Designing a minibinder against a bacterial cytochrome c

The target was a cytochrome c from Betaproteobacteria, a member of a family of heme proteins best known for carrying electrons.

Target sequence: MRKALLLLTIIAATAGSAETEMSMDLMQNIEDTNKSLSSNIALANKQGAGDDAKELTRMFTEVEAHFVQKGGDARNAVDLAKQSKELSAEIASLVSTGKFEPATEAATTLSRTCRTCHTFYKKE

The starting design was a helical minibinder of 85 residues: SDDDEAELNELRKRYFGLLEELYDFMWQYGDNPKASGALEDADEALDDASDAVRKNADGSDLDELESKLDDFESALEDVEDAAAN

Predicted starting complex, target first:
């Protein structure tokens, strides 16, 4: 009987893990794309960096929408997602015109913003 | 010179490699209270390394740039040590 109760508890935790897994998939994709962006900026790869920056902009738009829908104490997360979206759009513009030194600075700032956003997202 | 330009390119690649490692540690250890202080220290070392990359974009002081990258790498090692203990 006690083993059956533990199994039911594990099932409930698995359901909660599935919800967390869906949210973690978006954050994992952001991390992977940010790594690709940094590598492409270092290589001065206009096409790759531009594509990565546009994808980040789209994903941060989704993050922003998530926290707007959540409401309440999520205002700081909305502002950080908006900041990240604006930074990634700026990077796209900078790399399209060959301005990789300012793009490096913007990518560094984006990294700091991602760390702050990740900390808030995990508190959710 | 060609040698200085090659070294500058290698140091930039190292800088972005370390930045990538910081991203990885942010995702792995960002909610670990044992690593919080070390992550802040790594973030400060990133500021210093970023300043050095900008100041030495023309290759004027590659020893300073390398020194700041060494500091940044050391700060990242401290994150793993803090997370393990």
């Amino acid at each position: 009987m006690r083993k059956a109760l533990l199994l039911l508890t594990i099932i409930a935790a698995t359901a909660g893990s599935a919800e967390t897994e869906m949210s973690m998939d978006l954050m994992q994709n952001i991390e992977d794309t940010n790594k690709s962006l940094s590598s492409n900026i270092a290589l001065a790869n206009k096409q790759g960096a531009g594509d990565d920056a546009k994808e980040l902009t789209r994903m941060f738009t989704e993050v922003e929408a998530h926290f707007v829908q959540k409401g309440g104490d999520a205002r700081n997360a909305v502002d950080l997602a908006k900041q990240s979206k604006e930074l990634s759009a700026e990077i796209a513009s900078l790399v399209s015109t060959g301005k990789f030194e300012p793009a490096t600075e913007a990518a560094t700032t984006l990294s700091r913003t991602c760390r702050t956003c990740h900390t808030f997202y995990k508190k959710e | 010179s060609d040698d200085d330009e090659a070294e500058l390119n290698e140091l930039r690649k190292r800088y972005f490699g370390l930045l990538e490692e910081l991203y990885d540690f942010m995702w792995q250890y960002g909610d670990n209270p044992k690593a919080s202080g070390a992550l802040e220290d790594a973030d400060e070392a990133l500021d210093d390394a970023s300043d050095a990359v900008r100041k030495n974009a023309d290759g004027s002081d590659l020893d300073e740039l390398e020194s700041k990258l060494d500091d940044f790498e050391s700060a990242l090692e401290d994150v793993e040590d803090a997370a393990a203990n």

The site was a largely helical surface formed by two stretches of the target, roughly K35 to A44 and E101 to K122. It mixed small side chains, such as S38, A42 and T108, with long charged ones, such as E105, R112 and R115. The binder faced it with its first two helices. All structures here were modelled, and every effect came from comparing predicted interfaces, with nothing measured. Each trial made substitutions in the best design so far, called the baseline.

Trial 1 combined Y15N, E20D and E40S, and predicted binding was weaker. In the baseline, the binder's first helix placed Y15 in a hydrogen bond with target T108 and E20 against target K35, while E40 on the second helix grazed target R115. All three replacements were shorter and may have lacked reach, but the variant could not be placed reliably, so the cause was unclear.

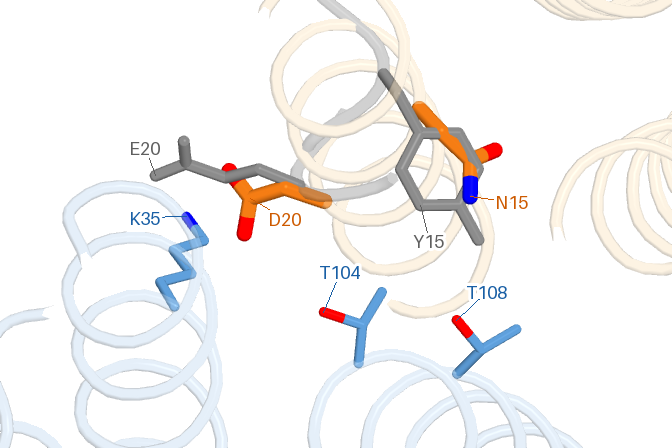
E20D and Y15N near target K35, T104 and T108, with old side chains in gray, new ones in orange and target residues in blue. Throughout, dashed lines are the polar contacts of just the one model drawn; a bond that most other predictions lack is treated as absent in the text.

Trial 2 tried Y15I, E20R and L39K, which made the design less likely to bind, by the model. Isoleucine could not supply the hydroxyl that Y15 offered target T108. The other substitutions put positive charges where the baseline approached target K35 and R115. Repulsion was plausible, though no dependable pose emerged to show it.

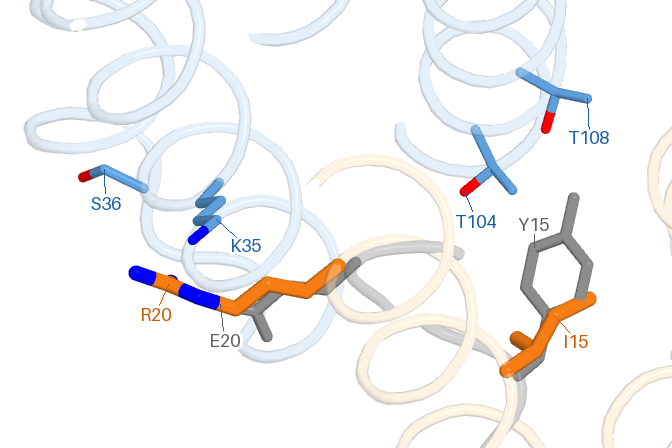
E20R and Y15I laid onto the baseline pose, near target K35, S36, T104 and T108.

In trial 3, L19G gave what was expected to be a weaker binder. L19, on the first helix, had only lightly touched target T108 and S111. Glycine removes the side chain and tends to destabilize helices, and either effect could have mattered. The variant's position on the target was uncertain.

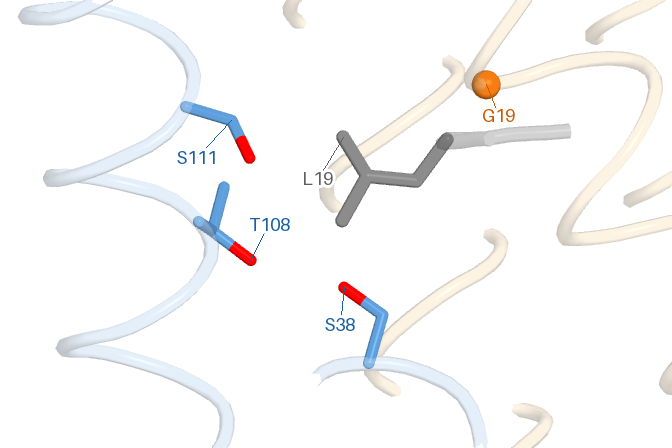
L19G beside target S38, T108 and S111.

Trial 4 introduced L39Y and R54Y on the second helix, and predicted binding weakened. Binder L39 had brushed target R115, and binder R54 had brushed target E101 and E105. The model found no convincing arrangement with the tyrosines, so neither could be singled out.

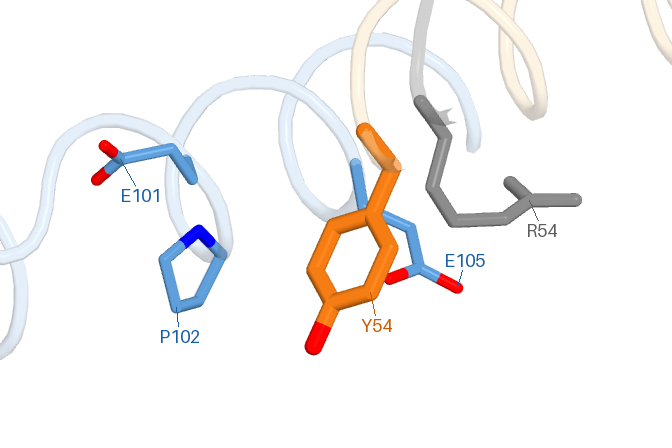
R54Y near target E101, P102 and E105.

Trial 5 tested L19F, and the variant was less likely to bind, by the model. The light contact with target T108 and S111 gave way to another unreliable pose. Since glycine had also done worse, this position may have suited a medium-sized side chain. The starting design remained the baseline.

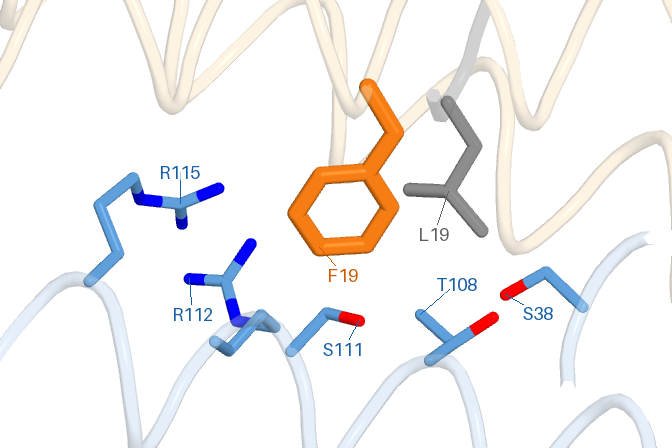
L19F among target S38, T108, S111, R112 and R115.

Trial 6 made the substitution Y23M, and predicted binding became far stronger. On the first helix, Y23 had rested against target N34 and S111, with hydrogen bonds to N34 and the backbone of A107. Methionine lay against S111, R112 and R115 instead, and the binder shifted. Binder L19 settled onto target T108, E20 formed a salt bridge with target K35 as D24 lost its own, and W27 left target M27 and E31 and met K122.

Arginine has a hydrocarbon stem beneath its charged tip, and a flexible, nonpolar methionine can lie along it. That fit, together with the shift, probably outweighed the lost hydrogen bonds. This variant became the baseline.

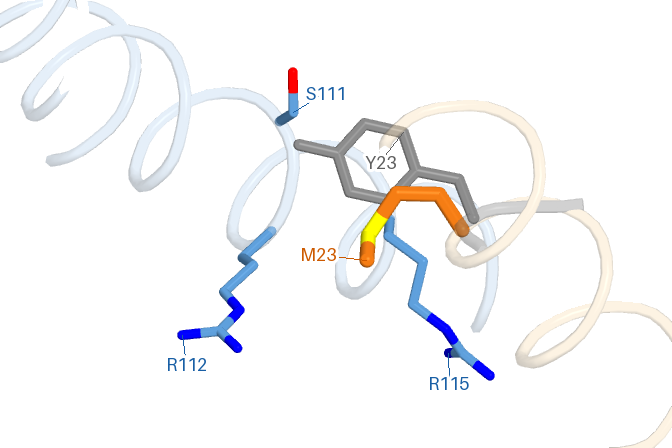
Y23M with target S111, R112 and R115, the old binder laid onto the new pose.

Trial 7 paired N9A with E20D, producing a design expected to be a stronger binder. Early in the first helix, N9 had leaned on target L43, whereas alanine just grazed A42. D20 kept the salt bridge to target K35 but lost the packing that the longer glutamate had provided. The contacts did not explain the gain, although alanine's preference for helices may have helped. Both substitutions were carried forward.

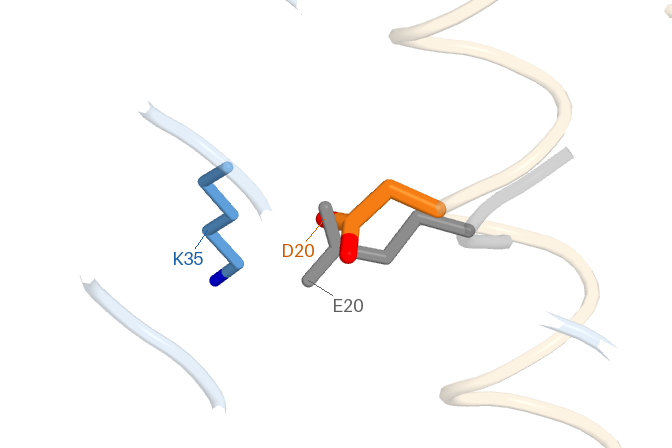
E20D beside target K35.

With K13M, S50L and R54M in trial 8, predicted binding was stronger again. Binder K13 had scarcely reached target A42, while methionine sat against both S39 and A42. On the second helix, S50 had only skimmed target T108, and leucine filled the space against T104, E105 and T108. M54 gave up the arginine's salt bridge with target E105 but lay against both E101 and E105. Binder D20 also lost its salt bridge with target K35.

Broader nonpolar contact, including with threonine methyl groups and glutamate stems, seemed to more than repay the lost charge pairs. No single substitution could be credited, and all three entered the baseline.

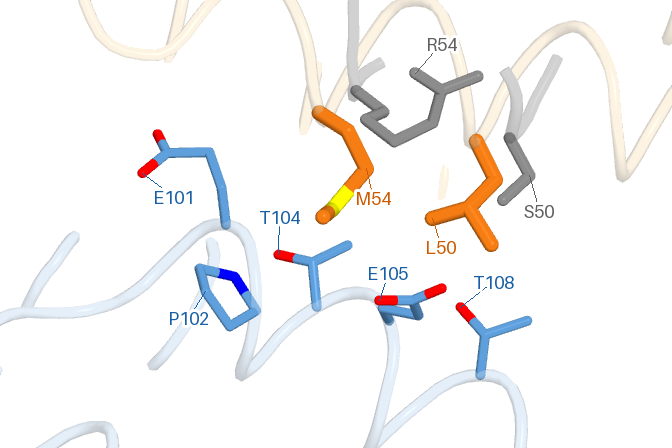
R54M and S50L with target E101, P102, T104, E105 and T108.

Trial 9 combined F16I, L46E and D47N, and the design was far less likely to bind, by the model. F16, on the first helix, had nestled among target S38, I41, A42, T104 and A107. On the second, L46 had covered target T108 and D47 had paired with target R112. The substitutions removed a ring, put a charge at a nonpolar contact and neutralized an acid. With no trustworthy pose, their shares could not be separated.

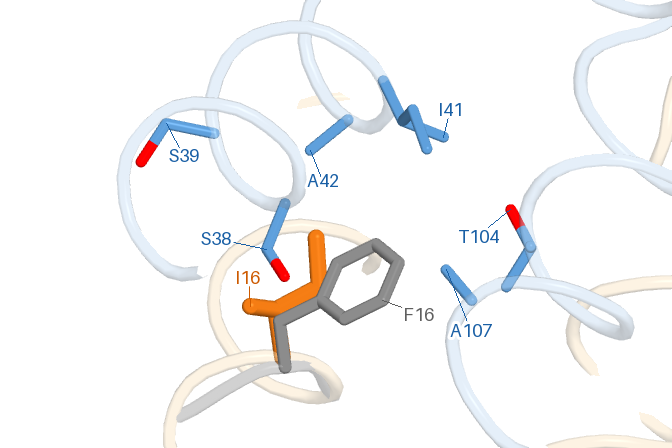
F16I laid onto the baseline pose, among target S38, S39, I41, A42, T104 and A107.

In trial 10, M23T and M54F led to weaker predicted binding. Binder T23 made only faint contact with target S111 and missed the arginines that methionine had reached. F54 kept the contacts with target E101 and E105 and added P102. The short threonine was therefore the likelier cause, though it was not tested alone.

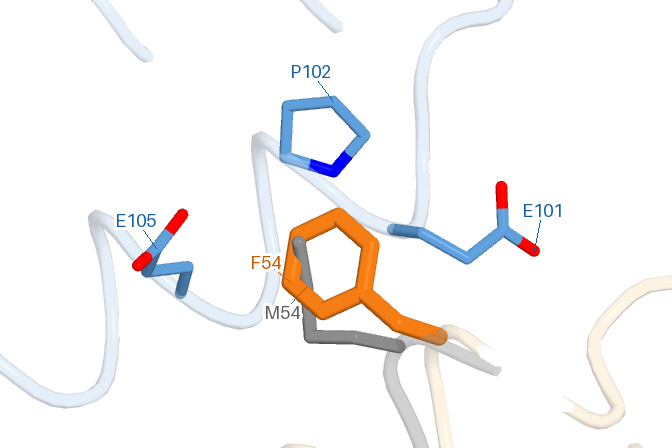
M54F beside target E101, P102 and E105.

Trial 11 tried A9V, which left predicted binding about the same. Both side chains only skirted target A42 and L43, suggesting that a little more bulk at this edge of the interface added nothing. The baseline kept alanine.

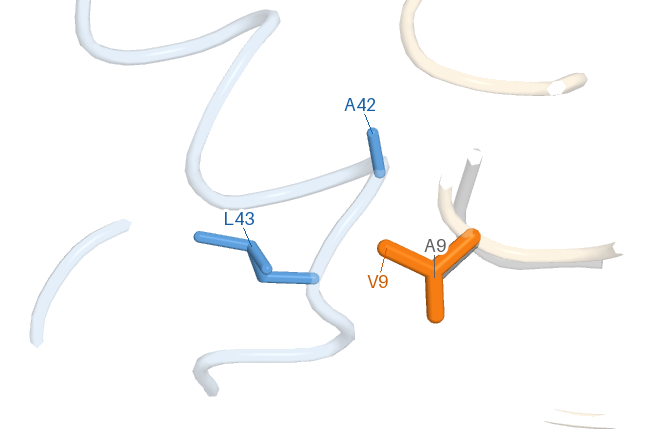
A9V near target A42 and L43.

Trial 12, M26L, gave a variant about as likely to bind as the baseline, by the model. M26 on the first helix had rested on target R115, while leucine held no consistent contact. That contact appeared dispensable on its own, and the baseline was unchanged.

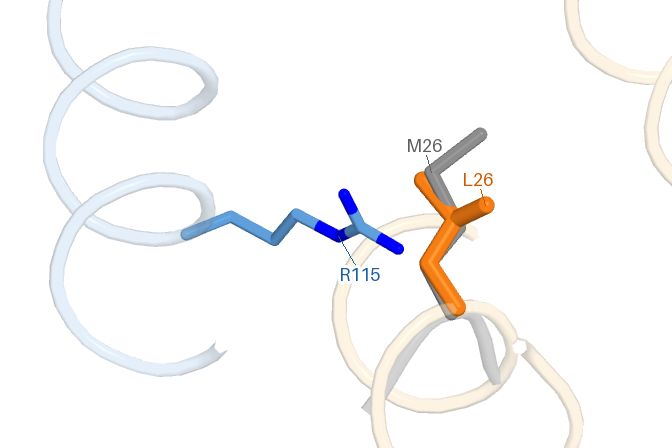
M26L near target R115.

Trial 13 brought together D47Q and A57K, with little change in predicted binding. Glutamine lost the salt bridge to target R112, and binder M26 came away from target R115. In the loop after the second helix, lysine touched target E101 as alanine had, without forming a salt bridge. The D47 charge pair thus seemed nonessential, unless the lysine offset its loss. Neither substitution was kept.

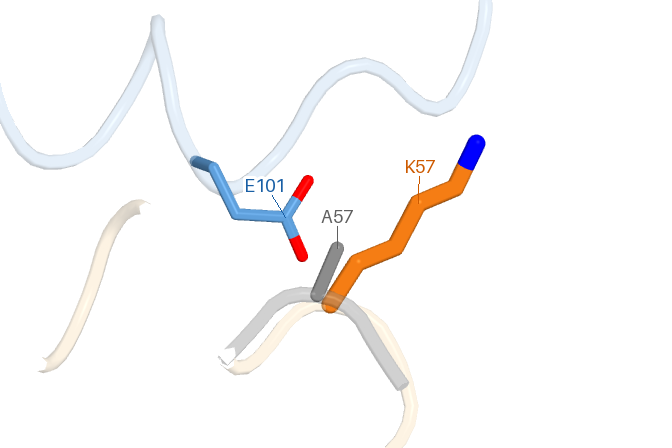
A57K beside target E101.

Trial 14 tested F16I alone, and the result was expected to be a weaker binder. Isoleucine retained contact with target S38 but lost I41, A42, T104 and A107. New contacts from binder M13 to target L43 and from binder D20 to target K35 did not compensate. Being nonpolar was apparently not enough, since the ring had spanned both stretches of the site and the shorter, branched side chain did not.

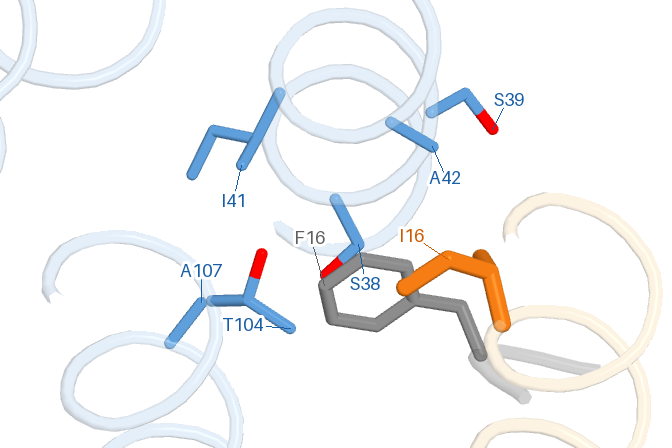
F16I among target S38, S39, I41, A42, T104 and A107.

In trial 15, F16I was joined by M26L, and predicted binding was far weaker. Binder I16 again reached only target S38, and M13 again picked up target L43. This time L26 lay against target R115 and made a backbone hydrogen bond with it. The contacts did not explain why the pair fared worse than F16I alone, but a substitution that was neutral in one setting seemed costly in another.

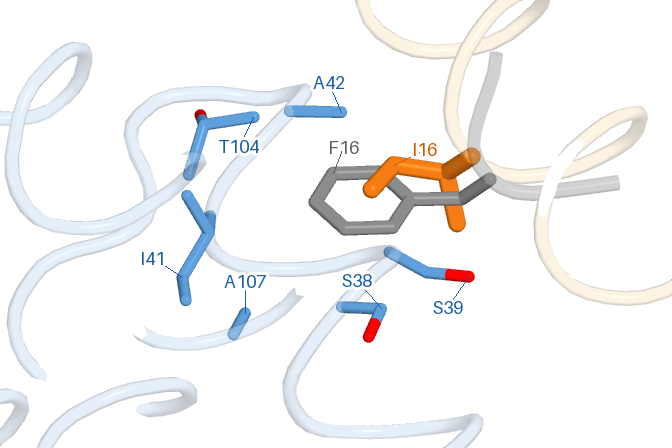
F16I, from the variant also carrying M26L, with target S38, S39, I41, A42, T104 and A107.

Trial 16 made the substitution A57S, and predicted binding held steady. Serine met target E101 just as alanine had, so its hydroxyl apparently offered no advantage at this loop position. Alanine stayed.

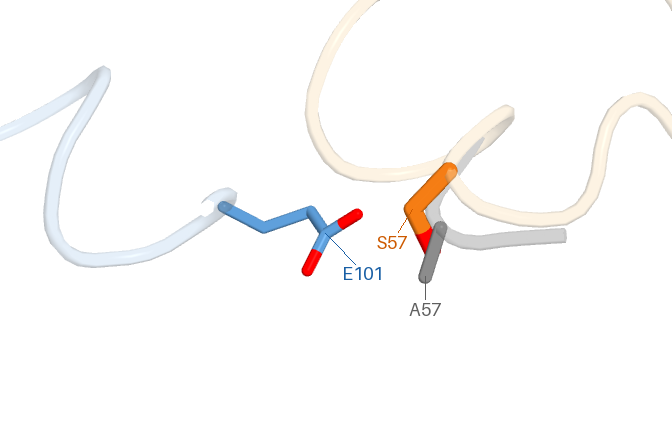
A57S beside target E101.

Trial 17 combined A9F and F16Q, giving what was expected to be a much weaker binder. Binder F9 only grazed target A42. Q16 touched target S38 and hydrogen-bonded to it, but lost the ring's other contacts. Binder R12 also left target A42 and M13 left S39, despite gains from M13 to target L43 and from D43 to the backbone of target R112. Given trial 14, losing F16 was probably a major cause, though A9F may have contributed.

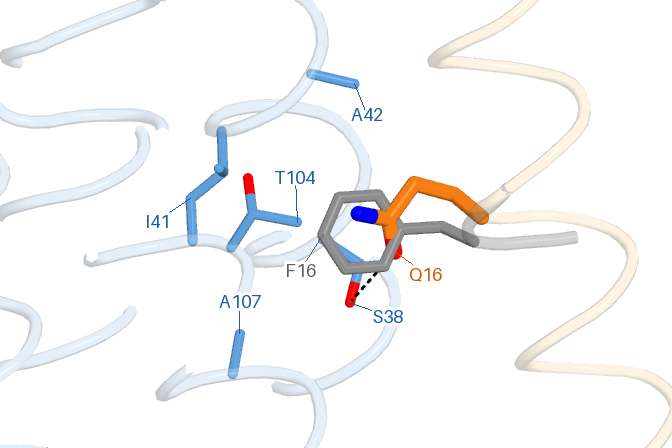
F16Q among target S38, I41, A42, T104 and A107.

The best design overall was the baseline set in trial 8, carrying N9A, K13M, E20D, Y23M, S50L and R54M. Its interface was modelled with confidence, and its predicted binding was far stronger than that of the start.

Final sequence: SDDDEAELAELRMRYFGLLDELMDFMWQYGDNPKASGALEDADEALDDALDAVMKNADGSDLDELESKLDDFESALEDVEDAAAN

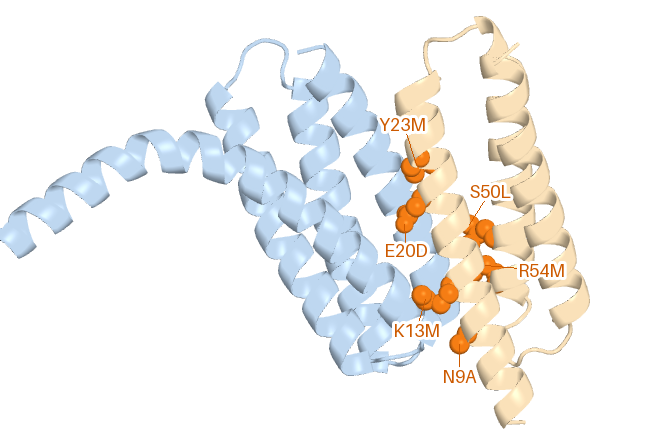
The final complex, with the target in pale blue, the binder in pale orange and side chains that differ from the start as orange spheres.

Against this target, the predictions favored well-fitted nonpolar side chains, even beside charged residues. The clearest preferences were phenylalanine at binder position 16, spanning target S38, I41, A42, T104 and A107, and a long, flexible methionine at 23, along target S111, R112 and R115. Binder L19 and L46 covered target T108, with Y15 hydrogen-bonded to it, while M13, L50 and M54 were favored as a group for extending the packing. Salt bridges from binder R12 to target E101 and from D43 and D47 to target R112 remained, although the one from D47 appeared expendable. Positions 9, 26 and 57 tolerated modest changes made singly. The predictions argued against losing the ring at 16, especially together with M26L, against tyrosine and probably threonine at 23, and, in the starting design, against glycine or phenylalanine at 19.